# Designing a minibinder for an Arthrobacter NUDIX protein

The target is a NUDIX domain-containing protein from Arthrobacter sp. CAU 1506.

Target sequence: MGWLLRADAQISKEPTVLNSQILADTHSQEIPGSRTVVAVVLECRGRIALFRRSSDLTHDGSLWHCITGFVEHGSSPSCQALEEIYEEAGLGARDLVALRHGPVLVIDDEIGSPWLIYTFTAVTERRQLKINWEHDSYRWTMPQKYTRFVNRVPWLDQVLAATGLVGGRGDSEG

Starting binder sequence: MKFRILYFLDPNLIEMMKKNPEKFLKEHFPDSFASLLGLFSDSSSLRFKVEPVDDETVKVEIEP

Computed backbone of the complex, before any changes:
Amino acid sequence: MGWLLRADAQISKEPTVLNSQILADTHSQEIPGSRTVVAVVLECRGRIALFRRSSDLTHDGSLWHCITGFVEHGSSPSCQALEEIYEEAGLGARDLVALRHGPVLVIDDEIGSPWLIYTFTAVTERRQLKINWEHDSYRWTMPQKYTRFVNRVPWLDQVLAATGLVGGRGDSEG
Amino acid sequence: MKFRILYFLDPNLIEMMKKNPEKFLKEHFPDSFASLLGLFSDSSSLRFKVEPVDDETVKVEIEP
């Protein structure tokens, strides 16, 4: 049901969705007072990759998250997403079947400064990843079962929902 | 919980979103909208607040 809708949704989205994705990448200029990051959910054959942050990191060590990184000055969200995928998972652009934009999330930190999170889904056929020093392990999981990874970065759930990979029914699962 | 999203849209589409944000999101962003609704324990009475940021950018806030 939801999977047929994905194909139809791309068709029924028409220029609105495609135009929104183009505009998001073109308008990568800083929104005043915000910090801009990309968040990439890596998918392979129906599973998503979760990465455990190294215990040596000062923030969110040992918590599970997706691929993330700040959008550097002069970069675009799409370019930054590709760079982070290479650095954190060892996949170059040739290893990706697709890189799809999701919505941009606005999340305030405790002091009220907004984070802009450009969400993406990246699709690969390569299950074997090469993680970098920022992570100490990774796991592939069915999207519907991500909550089994209890120790998660606080906004990971919103990213997963925004990319459209969770929230559907997963009752074909064993 | 409240959920805030930026959309980058042509000005005419921003005006359509302002008139009826829930309908607009269901029609134009159905997969992501359905996923976002799954974050709320009761999605039957959500409130939508639409704030134009500039001519091609709009922020939508969704909360119970």
């Amino acid at each position: 049901m939801g999977w047929l809708l994905r194909a139809d949704a791309q068709i029924s989205k028409e220029p609105t969705v495609l135009n929104s994705q183009i505009l998001a990448d073109t308008h990568s200029q800083e929104i005043p007072g915000s910090r801009t990051v990309v968040a990439v959910v890596l998918e392979c054959r129906g599973r998503i990759a979760l990465f455990r942050r190294s215990s040596d990191l000062t923030h969110d060590g040992s918590l599970w998250h997706c691929i993330t990184g700040f959008v550097e000055h002069g970069s675009s969200p799409s370019c930054q997403a590709l760079e982070e995928i290479y650095e954190e998972a060892g996949l170059g652009a040739r290893d990706l079947v697709a890189l799809r934009h999701g919505p941009v999330l606005v999340i305030d930190d405790e002091i009220g400064s907004p984070w802009l999170i450009y969400t993406f889904t990246a699709v690969t056929e390569r299950r074997q990843l090469k993680i970098n020093w920022e992570h100490d392990s990774y796991r592939w999981t069915m999207p519907q079962k991500y909550t089994r990874f209890v120790n998660r970065v606080p906004w990971l759930d919103q990213v997963l929902a925004a990319t459209g990979l969770v929230g559907g029914r997963g009752d074909s699962e064993g | 919980m409240k959920f805030r999203i930026l959309y980058f849209l042509d000005p005419n589409l921003i005006e359509m979103m302002k008139k009826n944000p829930e309908k607009f999101l269901k029609e134009h962003f159905p997969d992501s909208f359905a996923s976002l609704l799954g974050l709320f324990s009761d999605s039957s009475s959500l409130r939508f607040k639409v704030e134009p940021v500039d001519d091609e950018t709009v922020k939508v806030e969704i909360e119970p």

All structures and binding changes here are computed predictions, not experimental observations.

## The binder's strands and helices

What does I5→M + F29→T + K59→R do to the binder? I5, in its first strand, packs against target P103. Loop residue F29 lies against target T16, V17 and S20, while K59, in the third strand, grazes target V106.

Result: The modelled interface deteriorates sharply, leaving no reliable pose. Threonine may be too small to replace the aromatic ring, but the three changes cannot be separated.

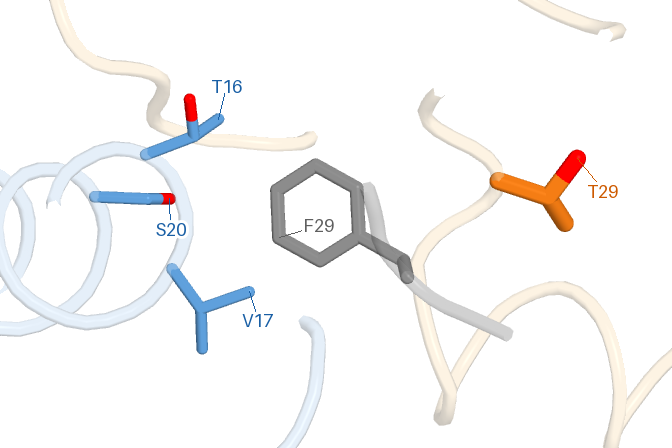
F29→T laid onto the parent's pose near target T16, V17 and S20, with the old side chain gray, the new one orange and target residues blue. Throughout, dashed lines are the polar contacts of just the one model drawn; the discussion ignores those that don't recur across predictions.

How does R4→N + S35→I fare? Binder R4 pairs its backbone with target V106 and forms a salt bridge with target D108. S35, in the binder's third helix, touches target A161 and hydrogen-bonds to the backbone of target V166.

Result: Predicted affinity is far lower, and the binder's placement is uncertain. Asparagine lacks arginine's charge and isoleucine lacks serine's hydroxyl, so either loss could matter.

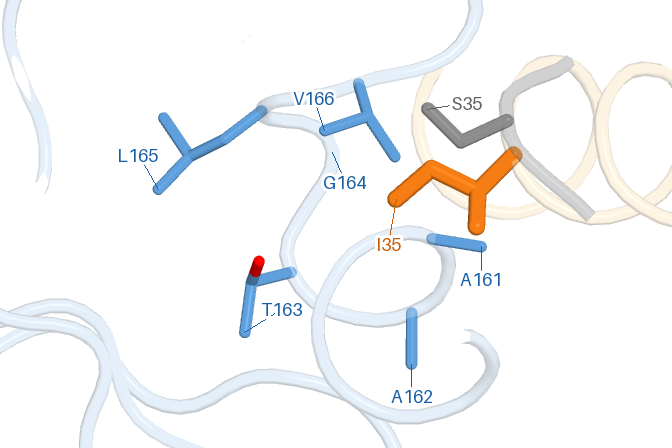
S35→I laid onto the parent's pose beside target A161 through V166.

What about R4→K + S35→D + L39→S? This alters the same two binder positions along with L39, which packs against target A161 from the third helix.

Result: The variant is predicted to weaken binding greatly, again without a dependable pose. Lysine keeps the charge, but aspartate may sit poorly near backbone carbonyls, and serine gives up leucine's nonpolar bulk.

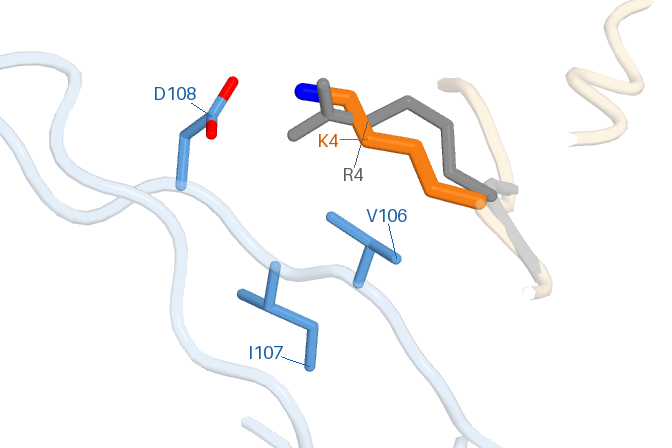
R4→K laid onto the parent's pose near target V106, I107 and D108.

## Around target P103

What follows from S32→I + D54→S? Binder S32, in the third helix, rests against target P103. D54, in the second strand, has no consistent target contact.

Result: Predicted affinity increases, and this variant becomes the parent sequence. I32 still meets P103, and S54 makes no lasting contact. The pose shifts, bringing binder F3 onto target A161 and A162 and binder L13 onto target V17, while binder H28 and F29 leave target T16. Isoleucine plausibly suits proline's nonpolar ring, though its contribution is not isolated.

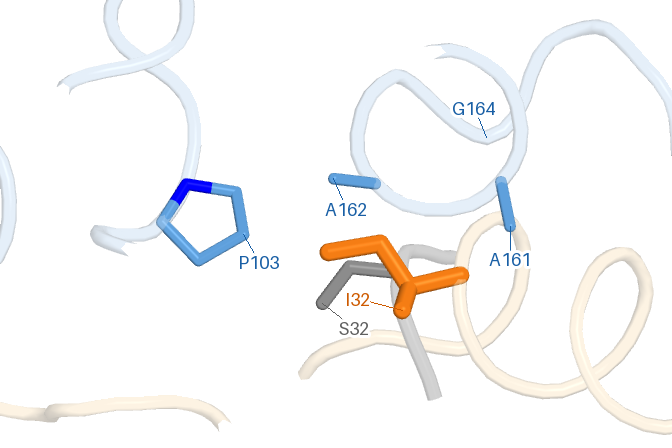
S32→I among target P103, A161, A162 and G164.

How does the first strand respond to Y7→F + F8→P? Binder Y7 only brushes target Q21 and P103. F8 packs against target S20 and A24, and its backbone hydrogen-bonds to S20.

Result: The modelled interface improves greatly, making this the parent sequence. In a shifted pose, P8 meets target I22 and L23, while F7 has no stable contact. Binder I5 gains target L105 and binder L39 gains target D157 and Q158, although binder L13, H28 and F29 leave target V17. Proline's compact, rigid ring may allow a better overall seating.

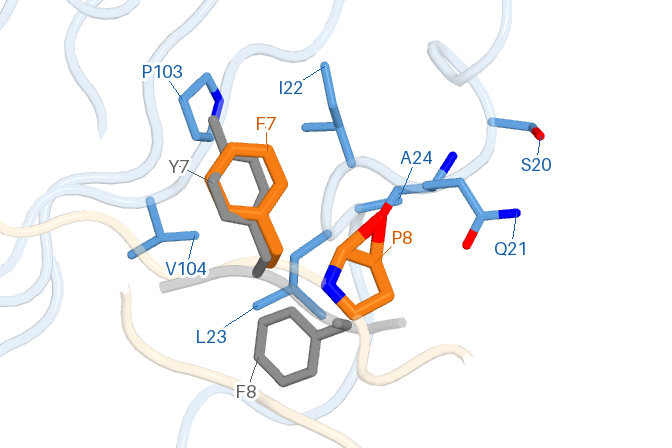
Y7→F + F8→P near target S20 through A24, P103 and V104.

What happens with I5→L + L46→M? Binder I5 now packs against target P103 and L105, whereas loop residue L46 has no regular partner on the target.

Result: Predicted affinity drops steeply. L5 keeps the same partners, M46 finds none, and binder L39 loses target Q158. These small differences do not explain so large a decline.

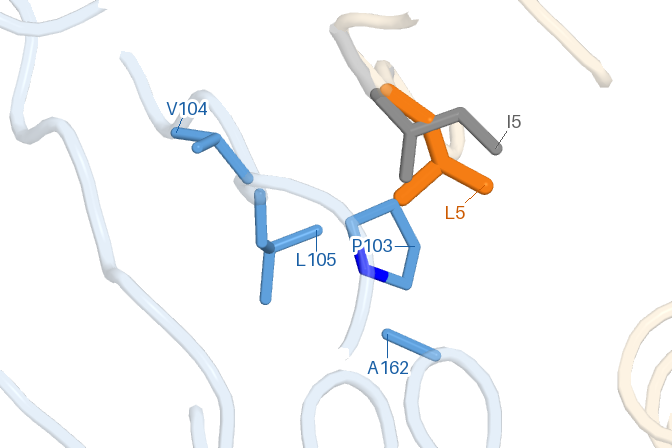
I5→L beside target P103, V104, L105 and A162.

And if the pair is I5→L + D31→N? Binder I5 again starts against target P103 and L105, while D31, in the third helix, touches target G164.

Result: Predicted affinity is essentially unchanged, so the parent sequence stays. Both new residues keep the old contacts. Leucine seems acceptable at position 5, which casts suspicion on L46→M in the previous variant, perhaps through an effect on the binder's fold.

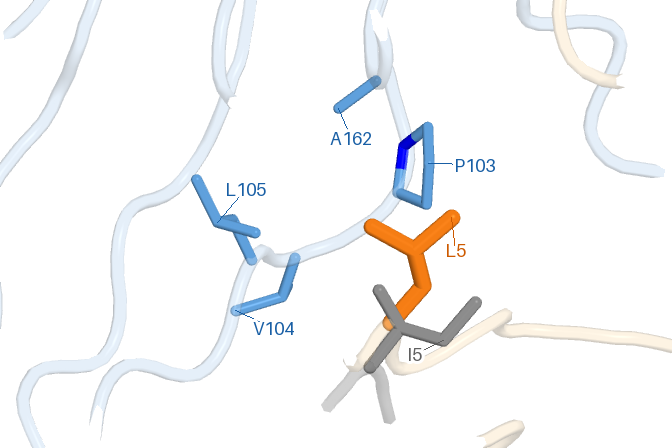
I5→L in this variant, with target P103, V104, L105 and A162.

## Along target residues 157 to 168

What comes of M16→E + G38→V? Neither binder residue, M16 in the first helix or G38 in the third, keeps a contact with the target.

Result: The modelled interface is about as good as before, and the changes are not kept. V38 reaches target V166, but the pose moves and binder L39 loses target Q158. E16 gains no partner. An added nonpolar contact need not bring a net benefit.

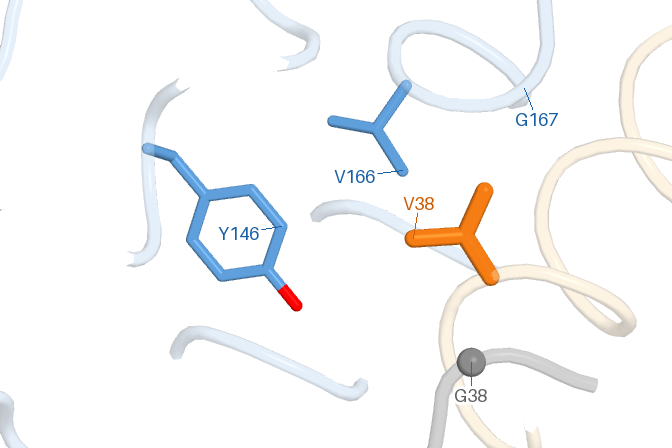
G38→V near target Y146, V166 and G167.

Where does F3→M + I5→L + N12→E lead? Binder F3, in the first strand, packs against target L105, Q158, A161 and A162, and I5 against target P103 and L105. N12, in the first helix, has no steady contact.

Result: This combination is predicted to strengthen binding and becomes the parent sequence. M3 keeps only Q158 and A161, L5 keeps its partners, and E12 has none. Binder F7 and P8 gain target L18, and P8 forms a backbone hydrogen bond with target N19, while binder L39 loses Q158. Flexible methionine may let the strand settle differently, but no change can be credited alone.

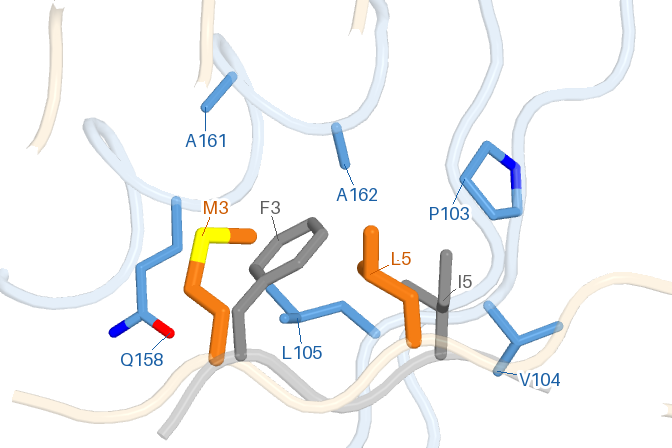
F3→M + I5→L beside target P103, L105, Q158, A161 and A162.

What is the effect of D31→N + L37→A + D42→G? Binder D31 touches target G164, while helical L37 and loop residue D42 lack lasting target contacts.

Result: Predicted affinity holds level, and the parent sequence stands. N31 keeps G164 and hydrogen-bonds to target E14, while A37 and G42 make no regular contact. Binder L9 loses target L18 and binder L39 loses target D157, possibly offsetting the new bond.

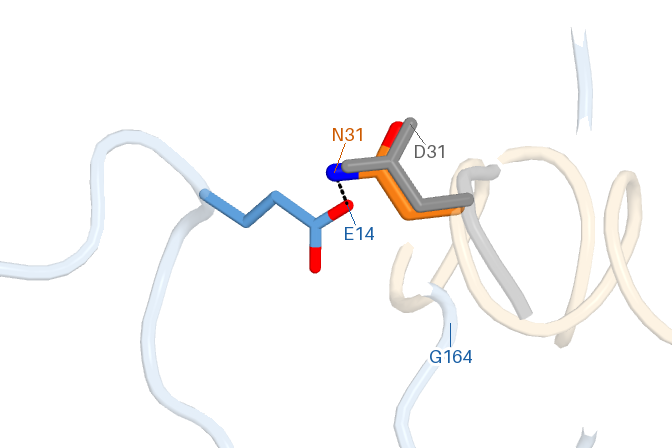
D31→N with target E14 and G164.

How about D31→N + P64→N? Binder D31 sits against target G164, and P64, at the end of the binder's chain, has no consistent target contact.

Result: Predicted affinity decreases. N31 stays on G164 and N64 finds no partner, but the pose shifts. Binder R4 adds packing against target D108, while binder F7 and P8 leave target L18 and the P8 bond to target N19 disappears. Since other variants tolerate D31→N, an indirect effect of P64→N is the likelier cause.

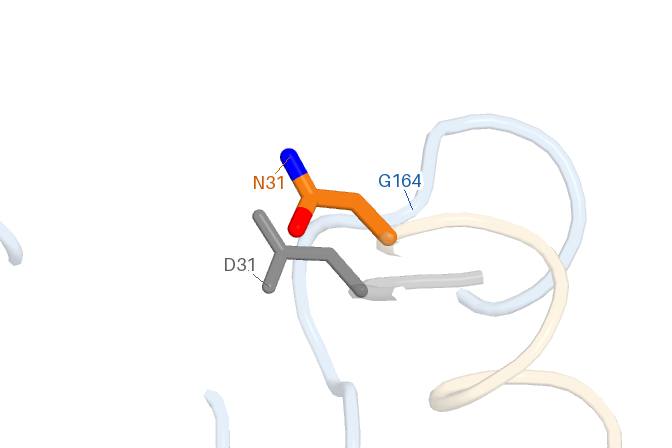
D31→N next to target G164.

What does D31→N + K59→E bring? Alongside the change beside target G164, this reverses the charge of binder K59, which now has no stable target contact.

Result: There is no appreciable change in predicted affinity, so neither change is adopted. N31 still touches G164 and E59 remains unengaged, while binder S35 loses its hydrogen bond to the G164 backbone. The charge at position 59 seems to matter little here.

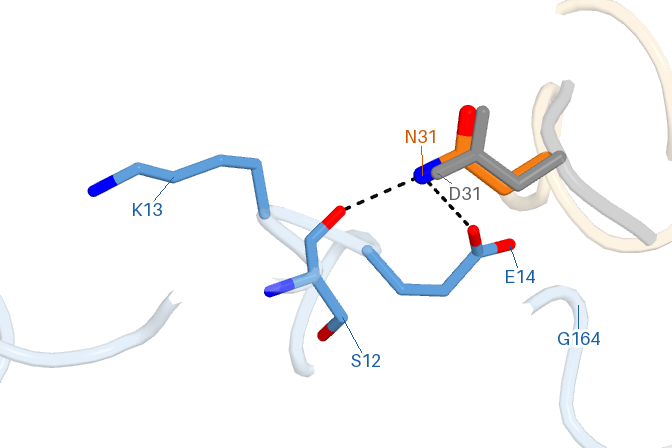
D31→N with target S12, K13, E14 and G164.

How do D31→N + G38→V behave together? In the binder's third helix, D31 meets target G164 and G38 has no regular partner.

Result: The modelled interface neither improves nor deteriorates, and the parent sequence remains. N31 keeps G164, V38 again reaches target V166, and binder L39 regains target Q158. However, binder M1 loses Q158 and binder L9 loses target V17 and L18, so gains and losses may cancel.

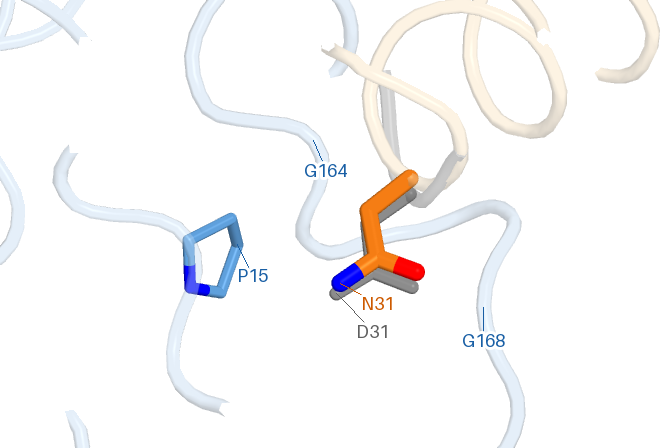
D31→N near target P15, G164 and G168.

## The binder's first strand and nearby loops

What happens with F7→Y + E56→V? Binder F7 packs against target L18 and P103, and loop residue E56 against target I22.

Result: Predicted affinity is much lower. Y7 keeps only P103, and V56 scarcely reaches I22. Binder P8 loses I22 and its bond to target N19, and binder M3 loses target A161, though binder L39 gains target Q158. Tyrosine's hydroxyl may fit poorly beside nonpolar L18, but the shorter valine could also be responsible.

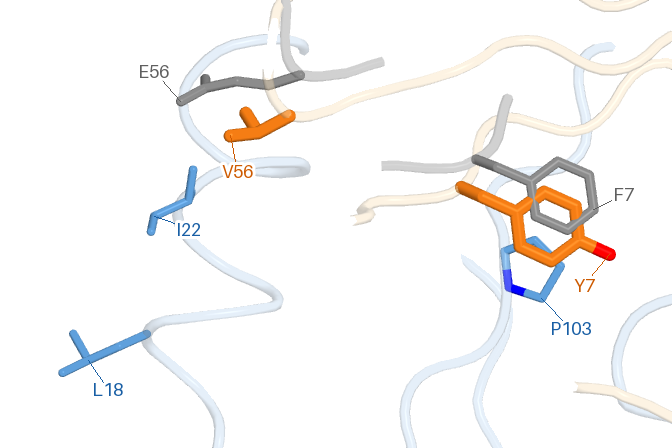
F7→Y + E56→V with target L18, I22 and P103.

How does M3→F + L9→P turn out? Binder M3 touches target Q158 and A161, while L9, in the loop after the strand, packs against target V17 and L18.

Result: The modelled interface deteriorates severely. F3 adds target L105 and A162, but P9 has no lasting contact. As the pose shifts, binder F7 and P8 leave L18, and F7 also leaves target P103. Earlier parents carry F3, so proline is the stronger suspect, as it removes leucine's reach and constrains the loop.

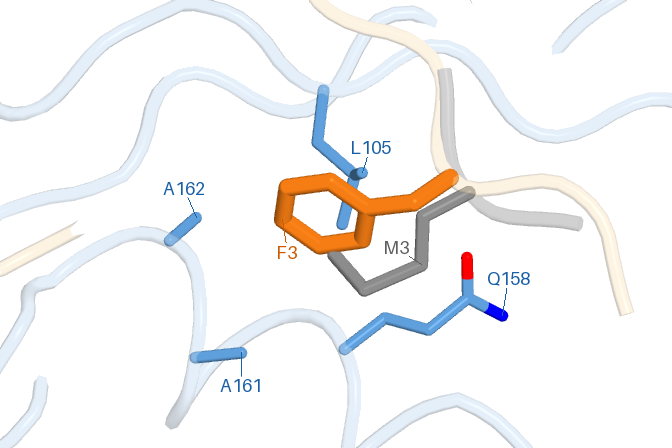
M3→F among target L105, Q158, A161 and A162.

What does R4→L + L5→I do? Binder R4 pairs with the backbone of target V106 and forms the salt bridge to target D108. L5 packs against target P103 and L105.

Result: These changes are predicted to weaken binding substantially. L4 keeps the backbone bond and packs against V106, but cannot form the salt bridge, while I5 keeps both partners. Binder M1, M3 and L9 lose target Q158, A161 and L18, respectively. Because earlier parents accommodate I5, losing arginine is the more likely cause.

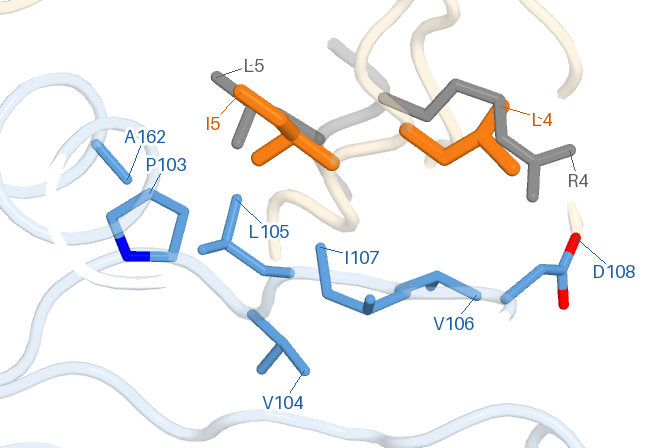
R4→L + L5→I along target P103 through D108, with A162.

## What this target wants

The best design carries F3→M + I5→L + Y7→F + F8→P + N12→E + S32→I + D54→S, and its predicted affinity is far higher than the starting binder's, with a confidently modelled interface.

Best binder sequence: MKMRLLFPLDPELIEMMKKNPEKFLKEHFPDIFASLLGLFSDSSSLRFKVEPVSDETVKVEIEP

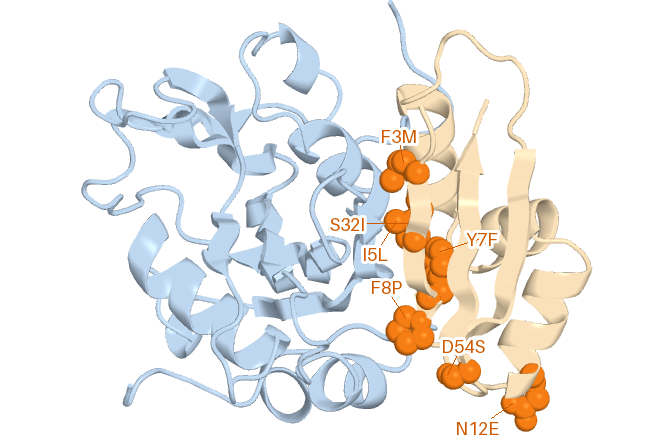
The whole final complex, with the target pale blue, the binder pale orange and side chains that differ from the start as orange spheres.

The predictions favor a binder strand whose positions 4 and 6 pair with the backbone of target V106 and V104, with arginine at 4 reaching target D108. They favor nonpolar side chains along it: methionine at 3 against target Q158 and A161, leucine or isoleucine at 5 against target P103 and L105, and leucine at 6. Binder F7, P8, L9 and F29 gather around target L18, with P8 also meeting target N19, I22 and L23.

In the third helix, the favored design places isoleucine at 32 against target P103 and A162, a small hydrogen-bonding serine at 35 beside the backbone of target G164, V166 and G167, and leucine at 39 against target D157 and A161. Asparagine at 31 and valine at 38 offer no evident predicted gain.

Since every variant combines changes, the cautions are inferences. The predictions argue against replacing binder R4 or S35, shrinking F29 or L39, putting proline at 9, or restoring tyrosine at 7 together with valine at 56. They also favor preserving binder L46 and P64, which may support the interface without steadily touching the target.